Engineer: The target is a DUF86 domain-containing protein from an unclassified Rhizobium, possibly just one domain of it: MSEIDRLLDYLHRMQSAATQAIDFTRDLQPDAFERDTKTQMAVAMAFVLIGEAATRLSSRFPDFVADHPEIAWAKIRGMRDLIAHDYGELDMPVVWRTLKNELPVLIDLISQLHSRRMQGE

The starting binder is a nanobody, numbered sequentially rather than by an antibody scheme: QVQLAESGGGLVQPGGSLRLSCSASGGISNFNTMGWYRQAPGKQRELVASINILSSGKTNYADSVKGRFTISRDNVEKRVYLEMNNLKPEDTAVYYCNADLLLNDYWGQGTQVTVSS

Co-folded model of the target and the binder:
């Protein structure tokens, strides 16, 4: 696998997991999500997958990370660590707001980066 | 797009008081934590005070401001305030409003506080 193919794979993993989290919750209201332990765990795993891909991307492509501060890479990696170590302390209203207010923006940013890298950037 | 706006900074004598205010586009209830950081010339930005918005309402303070500063939020959750009492020259800094969720941090432009004897 070429270096560019590996970079695009990490970006794709982040985007795919983010899209799944949105799909899992598309028809839910906030109060329903807060009571739905099964969906909460599915979303949390999606967030872990996002953070894992961001961690691998940051380790292998530090110059790419430095060139794209529009994505808060360290914050995304910290999210994975929080979920992995402190899931019982994770506030589901915060997860919901992240999912609804931040995840769509991340997906859009990744899509822009995909387009630029397909052009050799 | 989240925009944070600070106000209430200014020049004050030692022992005086100021009240900083922060508003967020779309309101403050969309964030996990909001708070205040400050940065003096030649120093790193440091946490002054924070408050959990969506959950516990727990507050945290830097040791240097405990008993003198109070962070609070508006009853209708439109603003976060920092009440600064018994101000000292060491409190001179640019004060920044901060808010966060899991994927990002958001920052205001900063407001200058100057405590001059």

Where does it sit?

Analyst: On a mostly helical surface, where the binder's CDR3 covers a hydrophobic patch around target M79, V94 and T98, bordered by charged K75, R97 and E102. Nothing here is measured: the structures are predictions, and each outcome reflects a model's rating of the interface.

Engineer: Each round changes the template, our best binder so far. What about N to Q at position 30 and L to F at 102?

Analyst: The calculation strongly disfavors them. Binder N30 in CDR1 only grazes target R97, while L102 in CDR3 nestles against target F47, M79 and V95. The variant has no reliable pose, so neither change can be singled out.

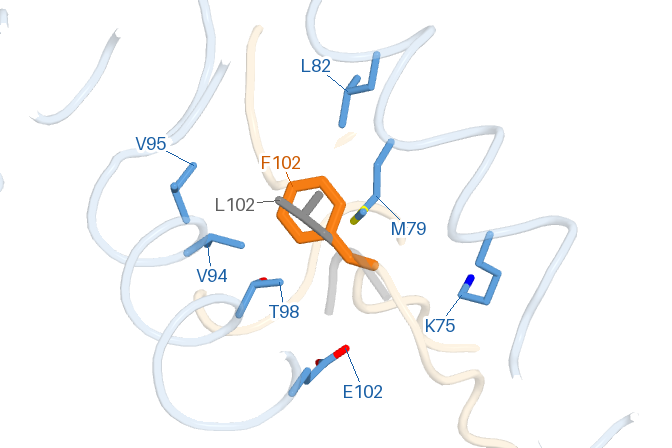
L to F at 102 near target M79, V94 and T98, with the old side chain gray, the new orange and target residues blue. Dashes in these pictures mark polar contacts in a single prediction; the description keeps to bonds found in a majority of the models.

Engineer: Next, L to N at position 101 and Y to R at 106?

Analyst: Also strongly disfavored. In the template, these CDR3 residues both lie against target E102, and Y106 hydrogen-bonds to it. Losing their nonpolar surface may matter, but the variant's placement is too uncertain to tell.

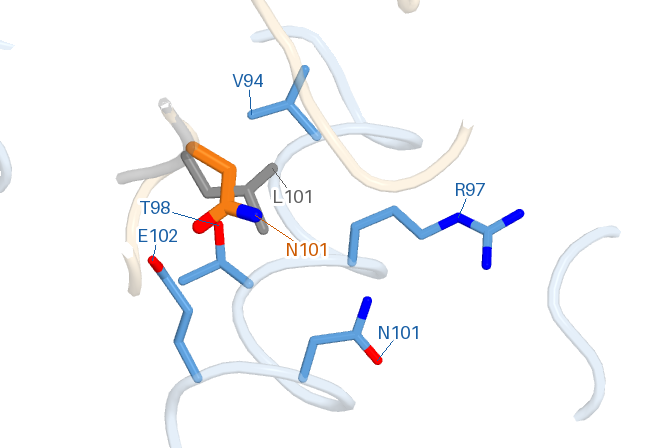
L to N at 101, laid onto the earlier pose, near target R97 and E102.

Engineer: And D to E at position 100, L to T at 101 and L to F at 102?

Analyst: This set is favored and becomes the template. The pose shifts, and the binder's larger F102 ring keeps target F47, M79 and T98 while reaching I76, L103 and L106. Binder T101 hydrogen-bonds to target E102, and position 100 trades its salt bridge with target K75 for packing. In CDR2, binder L54 gains target M79, L82 and L90. Better hydrophobic burial is a plausible cause, though phenylalanine did not succeed in its earlier combination.

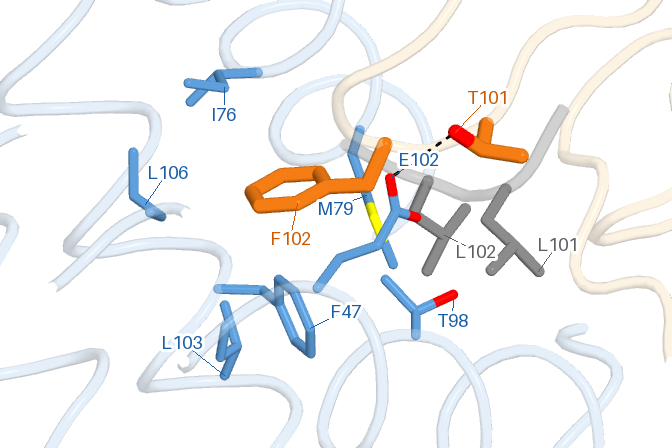
L to F at 102 and L to T at 101, with target F47, I76, M79 and E102.

Engineer: What about T to L at position 101 and F to L at 102?

Analyst: That reversal is strongly disfavored. Binder L101 lacks threonine's hydrogen bond to target E102, L102 falls short of target I76, L103 and L106, and L54 gives up its new packing as the pose moves. Binder E100 is still present, so the earlier gain seems to need at least one of the other two changes.

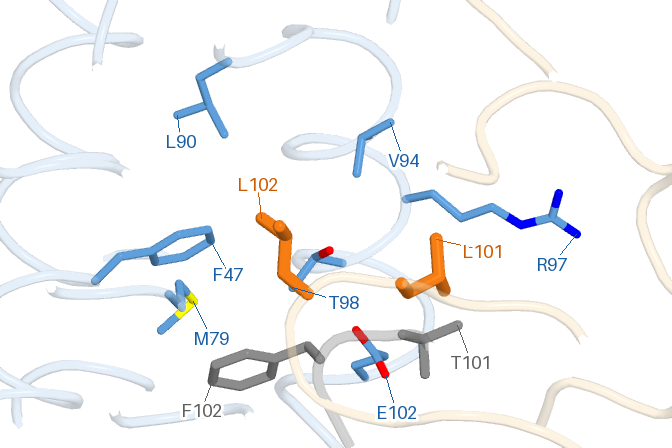
F to L at 102 and T to L at 101, with target F47, M79 and R97.

Engineer: How do N to M at position 32 and L to H at 54 fare?

Analyst: The calculation disfavors them heavily. In a shifted pose, binder M32 in CDR1 gains packing on target L82 and V94. But H54 touches only target D91, losing leucine's hydrophobic contacts and its backbone hydrogen bond to D91. A polar ring probably suits that greasy patch poorly.

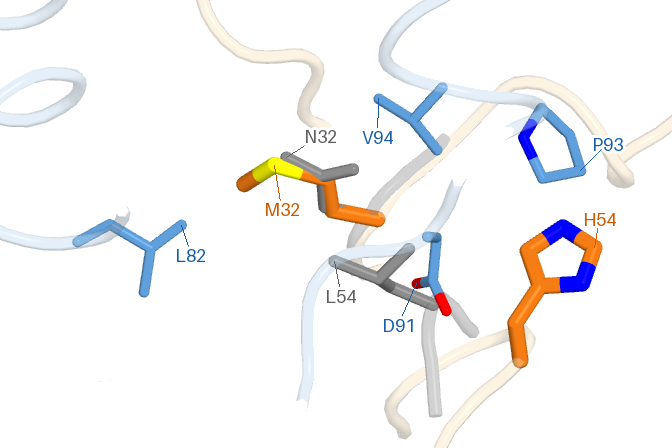
L to H at 54 and N to M at 32, the old binder laid onto the new pose, near target L82, D91 and V94.

Engineer: In CDR2, I to R at position 53 and S to N at 55?

Analyst: Strongly disfavored. Binder I53 hardly meets the target, whereas R53 reaches target V94 and brings positive charge close to R97, which likely repels it. Binder N55 keeps target L82 but loses serine's contacts with E89 and L90.

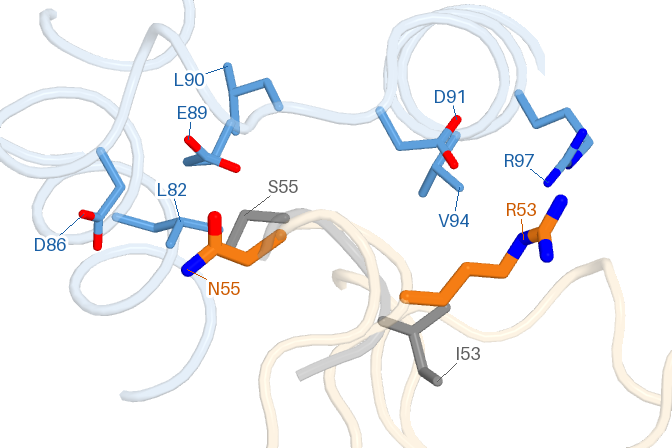
S to N at 55 and I to R at 53, with target L82, E89 and R97.

Engineer: In CDR1, S to D at position 29, N to Q at 30 and N to I at 32?

Analyst: The calculation strongly favors these, and the template takes all three. Binder D29 turns a glancing contact with target R97 into a salt bridge, and the G26 backbone gains a hydrogen bond to that arginine. Binder I32 packs on target M79, which asparagine only brushed. Q30 stays against R97 but loses hydrogen bonds to target T98 and E102. Charge pairing and added packing may outweigh that loss.

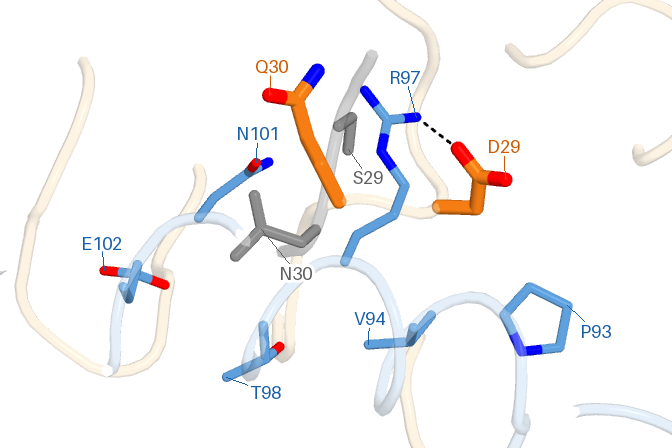
N to Q at 30 and S to D at 29, near target R97, T98 and E102.

Engineer: Then G to D at position 26, F to L at 31 and L to P at 103?

Analyst: Strongly disfavored, with no dependable pose. Binder F31 is peripheral, but G26 bonds to target R97, and binder L103 covers target I76, V105 and L106 while its backbone bonds to E102. Proline has no backbone NH to donate, and replacing glycine restricts a loop, so either could be responsible.

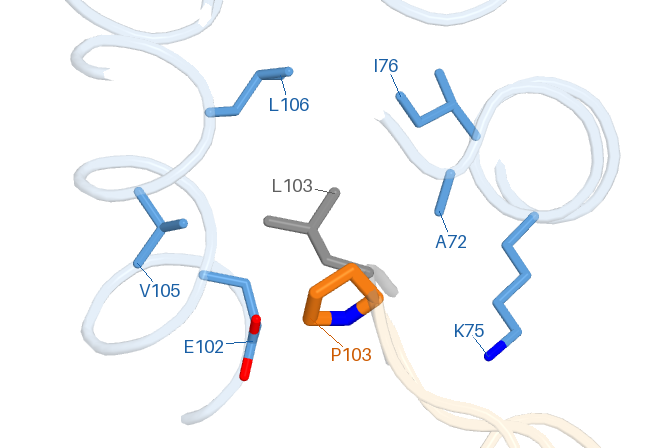
L to P at 103, near target I76, E102, V105 and L106.

Engineer: What of Q to D at position 30, I to L at 53 and D to S at 105?

Analyst: They are disfavored. Binder D30 gains a salt bridge to target R97, but D29 loses its own and G26 loses its hydrogen bond, so a second acid seems merely to compete. Binder S105 in CDR3 hydrogen-bonds to target K75 in place of a salt bridge, although E100 picks one up. Position 53 stays marginal.

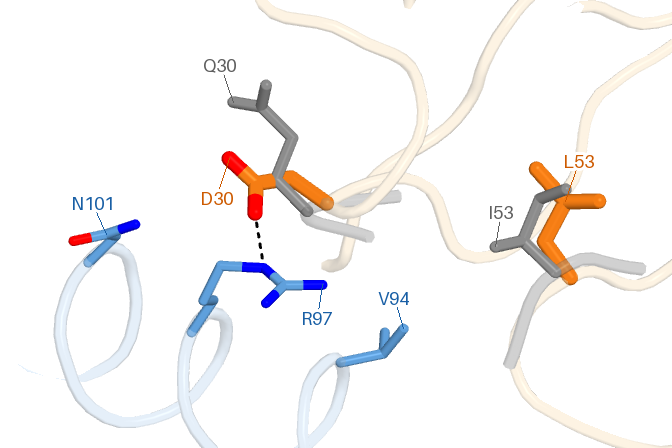
Q to D at 30 and I to L at 53, near target V94 and R97.

Engineer: And D to E at position 29, E to S at 100 and F to V at 102?

Analyst: The calculation strongly disfavors them and cannot place the binder with confidence. The template's residues here meet target R97, K75 and the hydrophobic patch, respectively. Valine is probably too small to replace the ring, but that is not tested alone.

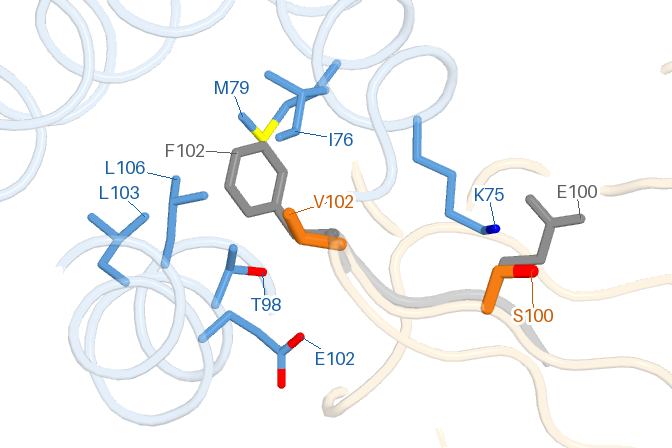
F to V at 102 and E to S at 100, with target K75, I76 and M79.

Engineer: Now F to R at position 31, E to K at 100 and L to M at 103?

Analyst: This trio is heavily disfavored. Binder K100 still lies against target K75, now with the same charge, and M103 loses leucine's contacts with target I76 and V105. Both could hurt. Binder R31, like phenylalanine, only skims target V94.

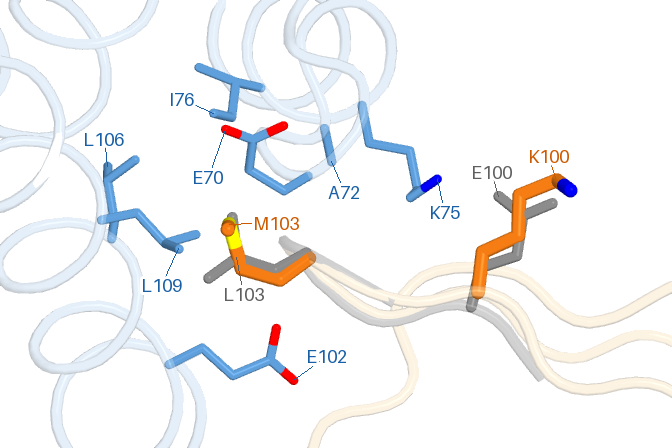
L to M at 103 and E to K at 100, with target K75, I76 and L106.

Engineer: What about D to L at position 29, L to F at 54 and S to Y at 55?

Analyst: Strongly disfavored. Binder L29 still touches target R97 but cannot form a salt bridge. F54 keeps only target V94 of leucine's partners, and Y55 leaves target D86 and E89 without finding a stable replacement. These rings may be too bulky for CDR2 to lie close.

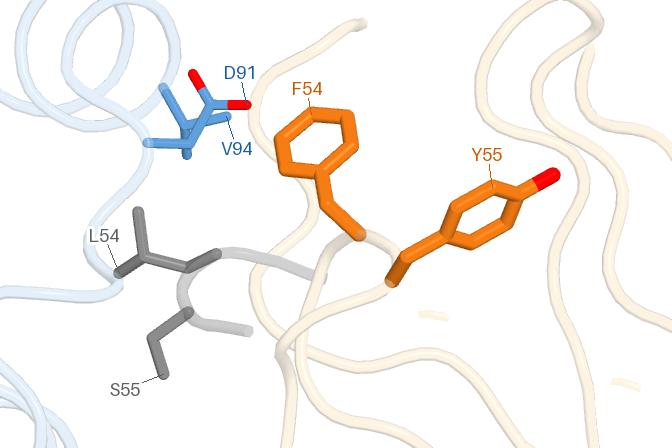
L to F at 54 and S to Y at 55, the old binder laid onto the new pose, near target D91 and V94.

Engineer: Next, G to S at position 27, D to V at 29 and S to N at 55?

Analyst: The calculation disfavors this set. Binder N55 gains a hydrogen bond to target D86, but CDR1 retreats from target R97: S27 loses a faint contact, V29 lacks the salt bridge, and G26 no longer bonds. Those losses probably dominate.

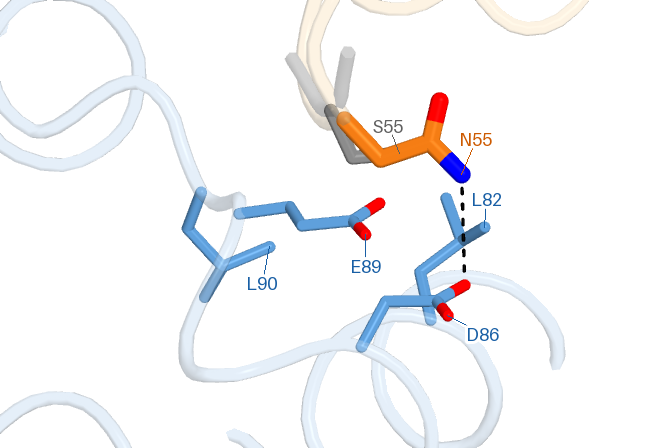
S to N at 55, with target L82, D86 and E89.

Engineer: And I to T at position 32 with S to R at 55?

Analyst: Strongly disfavored, even though binder R55 forms a salt bridge with target D86, where serine simply packed. The smaller, polar T32 loses target M79. An exposed ion pair may not repay lost hydrophobic packing.

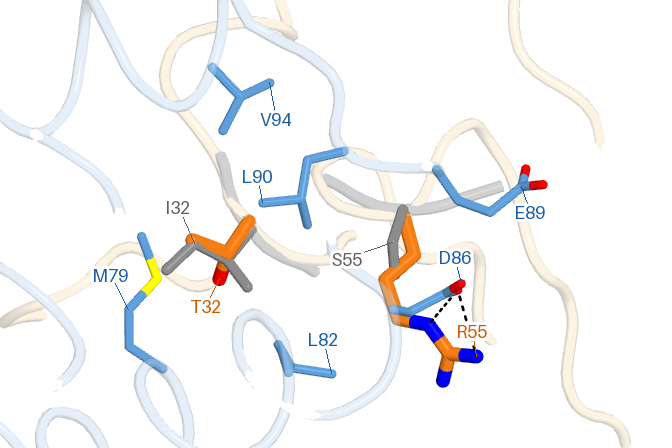
S to R at 55 and I to T at 32, with target M79, L82 and D86.

Engineer: How about D to S at position 29, T to I at 101 and F to L at 102?

Analyst: They are heavily disfavored, and the binder sits differently. Its S29 lets go of target R97, and I101 exchanges the hydrogen bond to target E102 for packing on L82 and V94. Binder L102 remains well surrounded but misses target I76, L103 and L106, suggesting that where it packs matters.

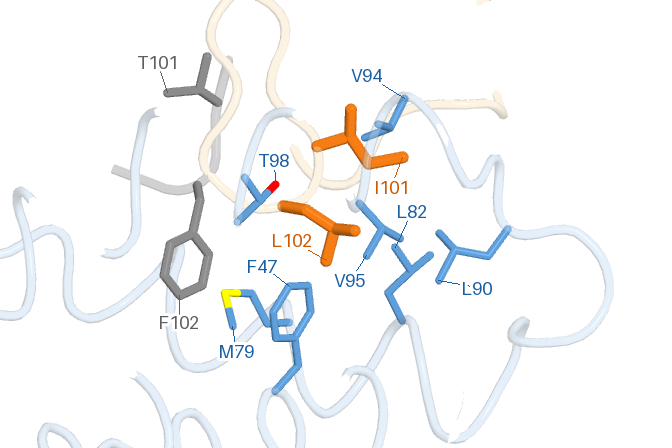
F to L at 102 and T to I at 101, with target F47, M79, L82 and V94.

Engineer: What about N to I at position 52 and N to G at 104?

Analyst: The calculation favors the pair, and both are kept. Binder position 52 in CDR2 touches target L82 before and after, now with a hydrophobic side chain. Position 104 in CDR3 still only grazes target K75 and E102. The binder's framework R73 gains a salt bridge to target D91, though the local contacts do not explain why.

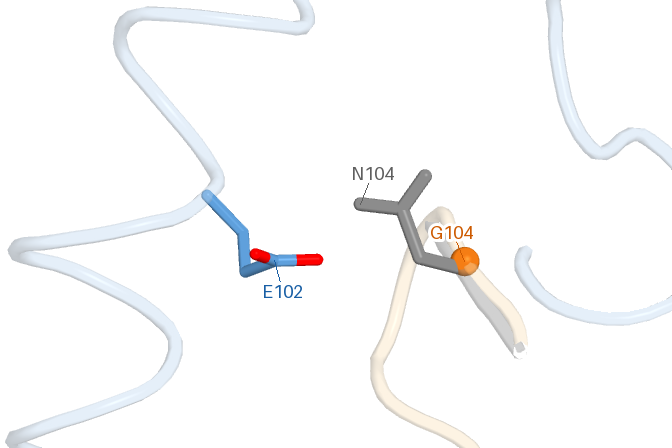
N to G at 104, near target E102.

Engineer: Which design comes out best overall?

Analyst: This last template, strongly favored over the start and with a confidently predicted interface: QVQLAESGGGLVQPGGSLRLSCSASGGIDQFITMGWYRQAPGKQRELVASIIILSSGKTNYADSVKGRFTISRDNVEKRVYLEMNNLKPEDTAVYYCNAETFLGDYWGQGTQVTVSS

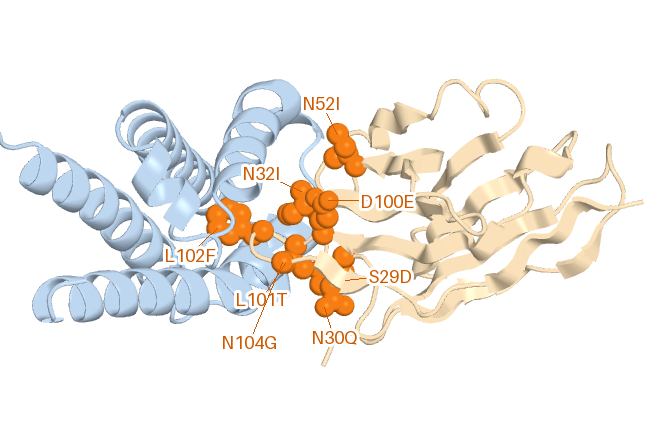
The final complex, with the target pale blue, the binder pale orange and side chains that differ from the start as orange spheres.

Engineer: So what does this target want?

Analyst: The predictions favor a hydrophobic center: binder F102 against target F47, I76 and M79, binder L103 against target V105 and L106, and aliphatic I32, I52 and L54 over target M79, L82 and L90. Around it, they favor matched polar partners: binder D29 and the G26 backbone for target R97, T101 for target E102, acidic E100 and D105 near target K75, and R73 for target D91. A small serine suits binder position 55.

They disfavor combinations that put positive charge beside target K75 or R97, rings at binder position 54, proline at 103 or smaller side chains at 102, or that remove the acid at 29. Because the changes come in groups, each single-position preference remains an inference.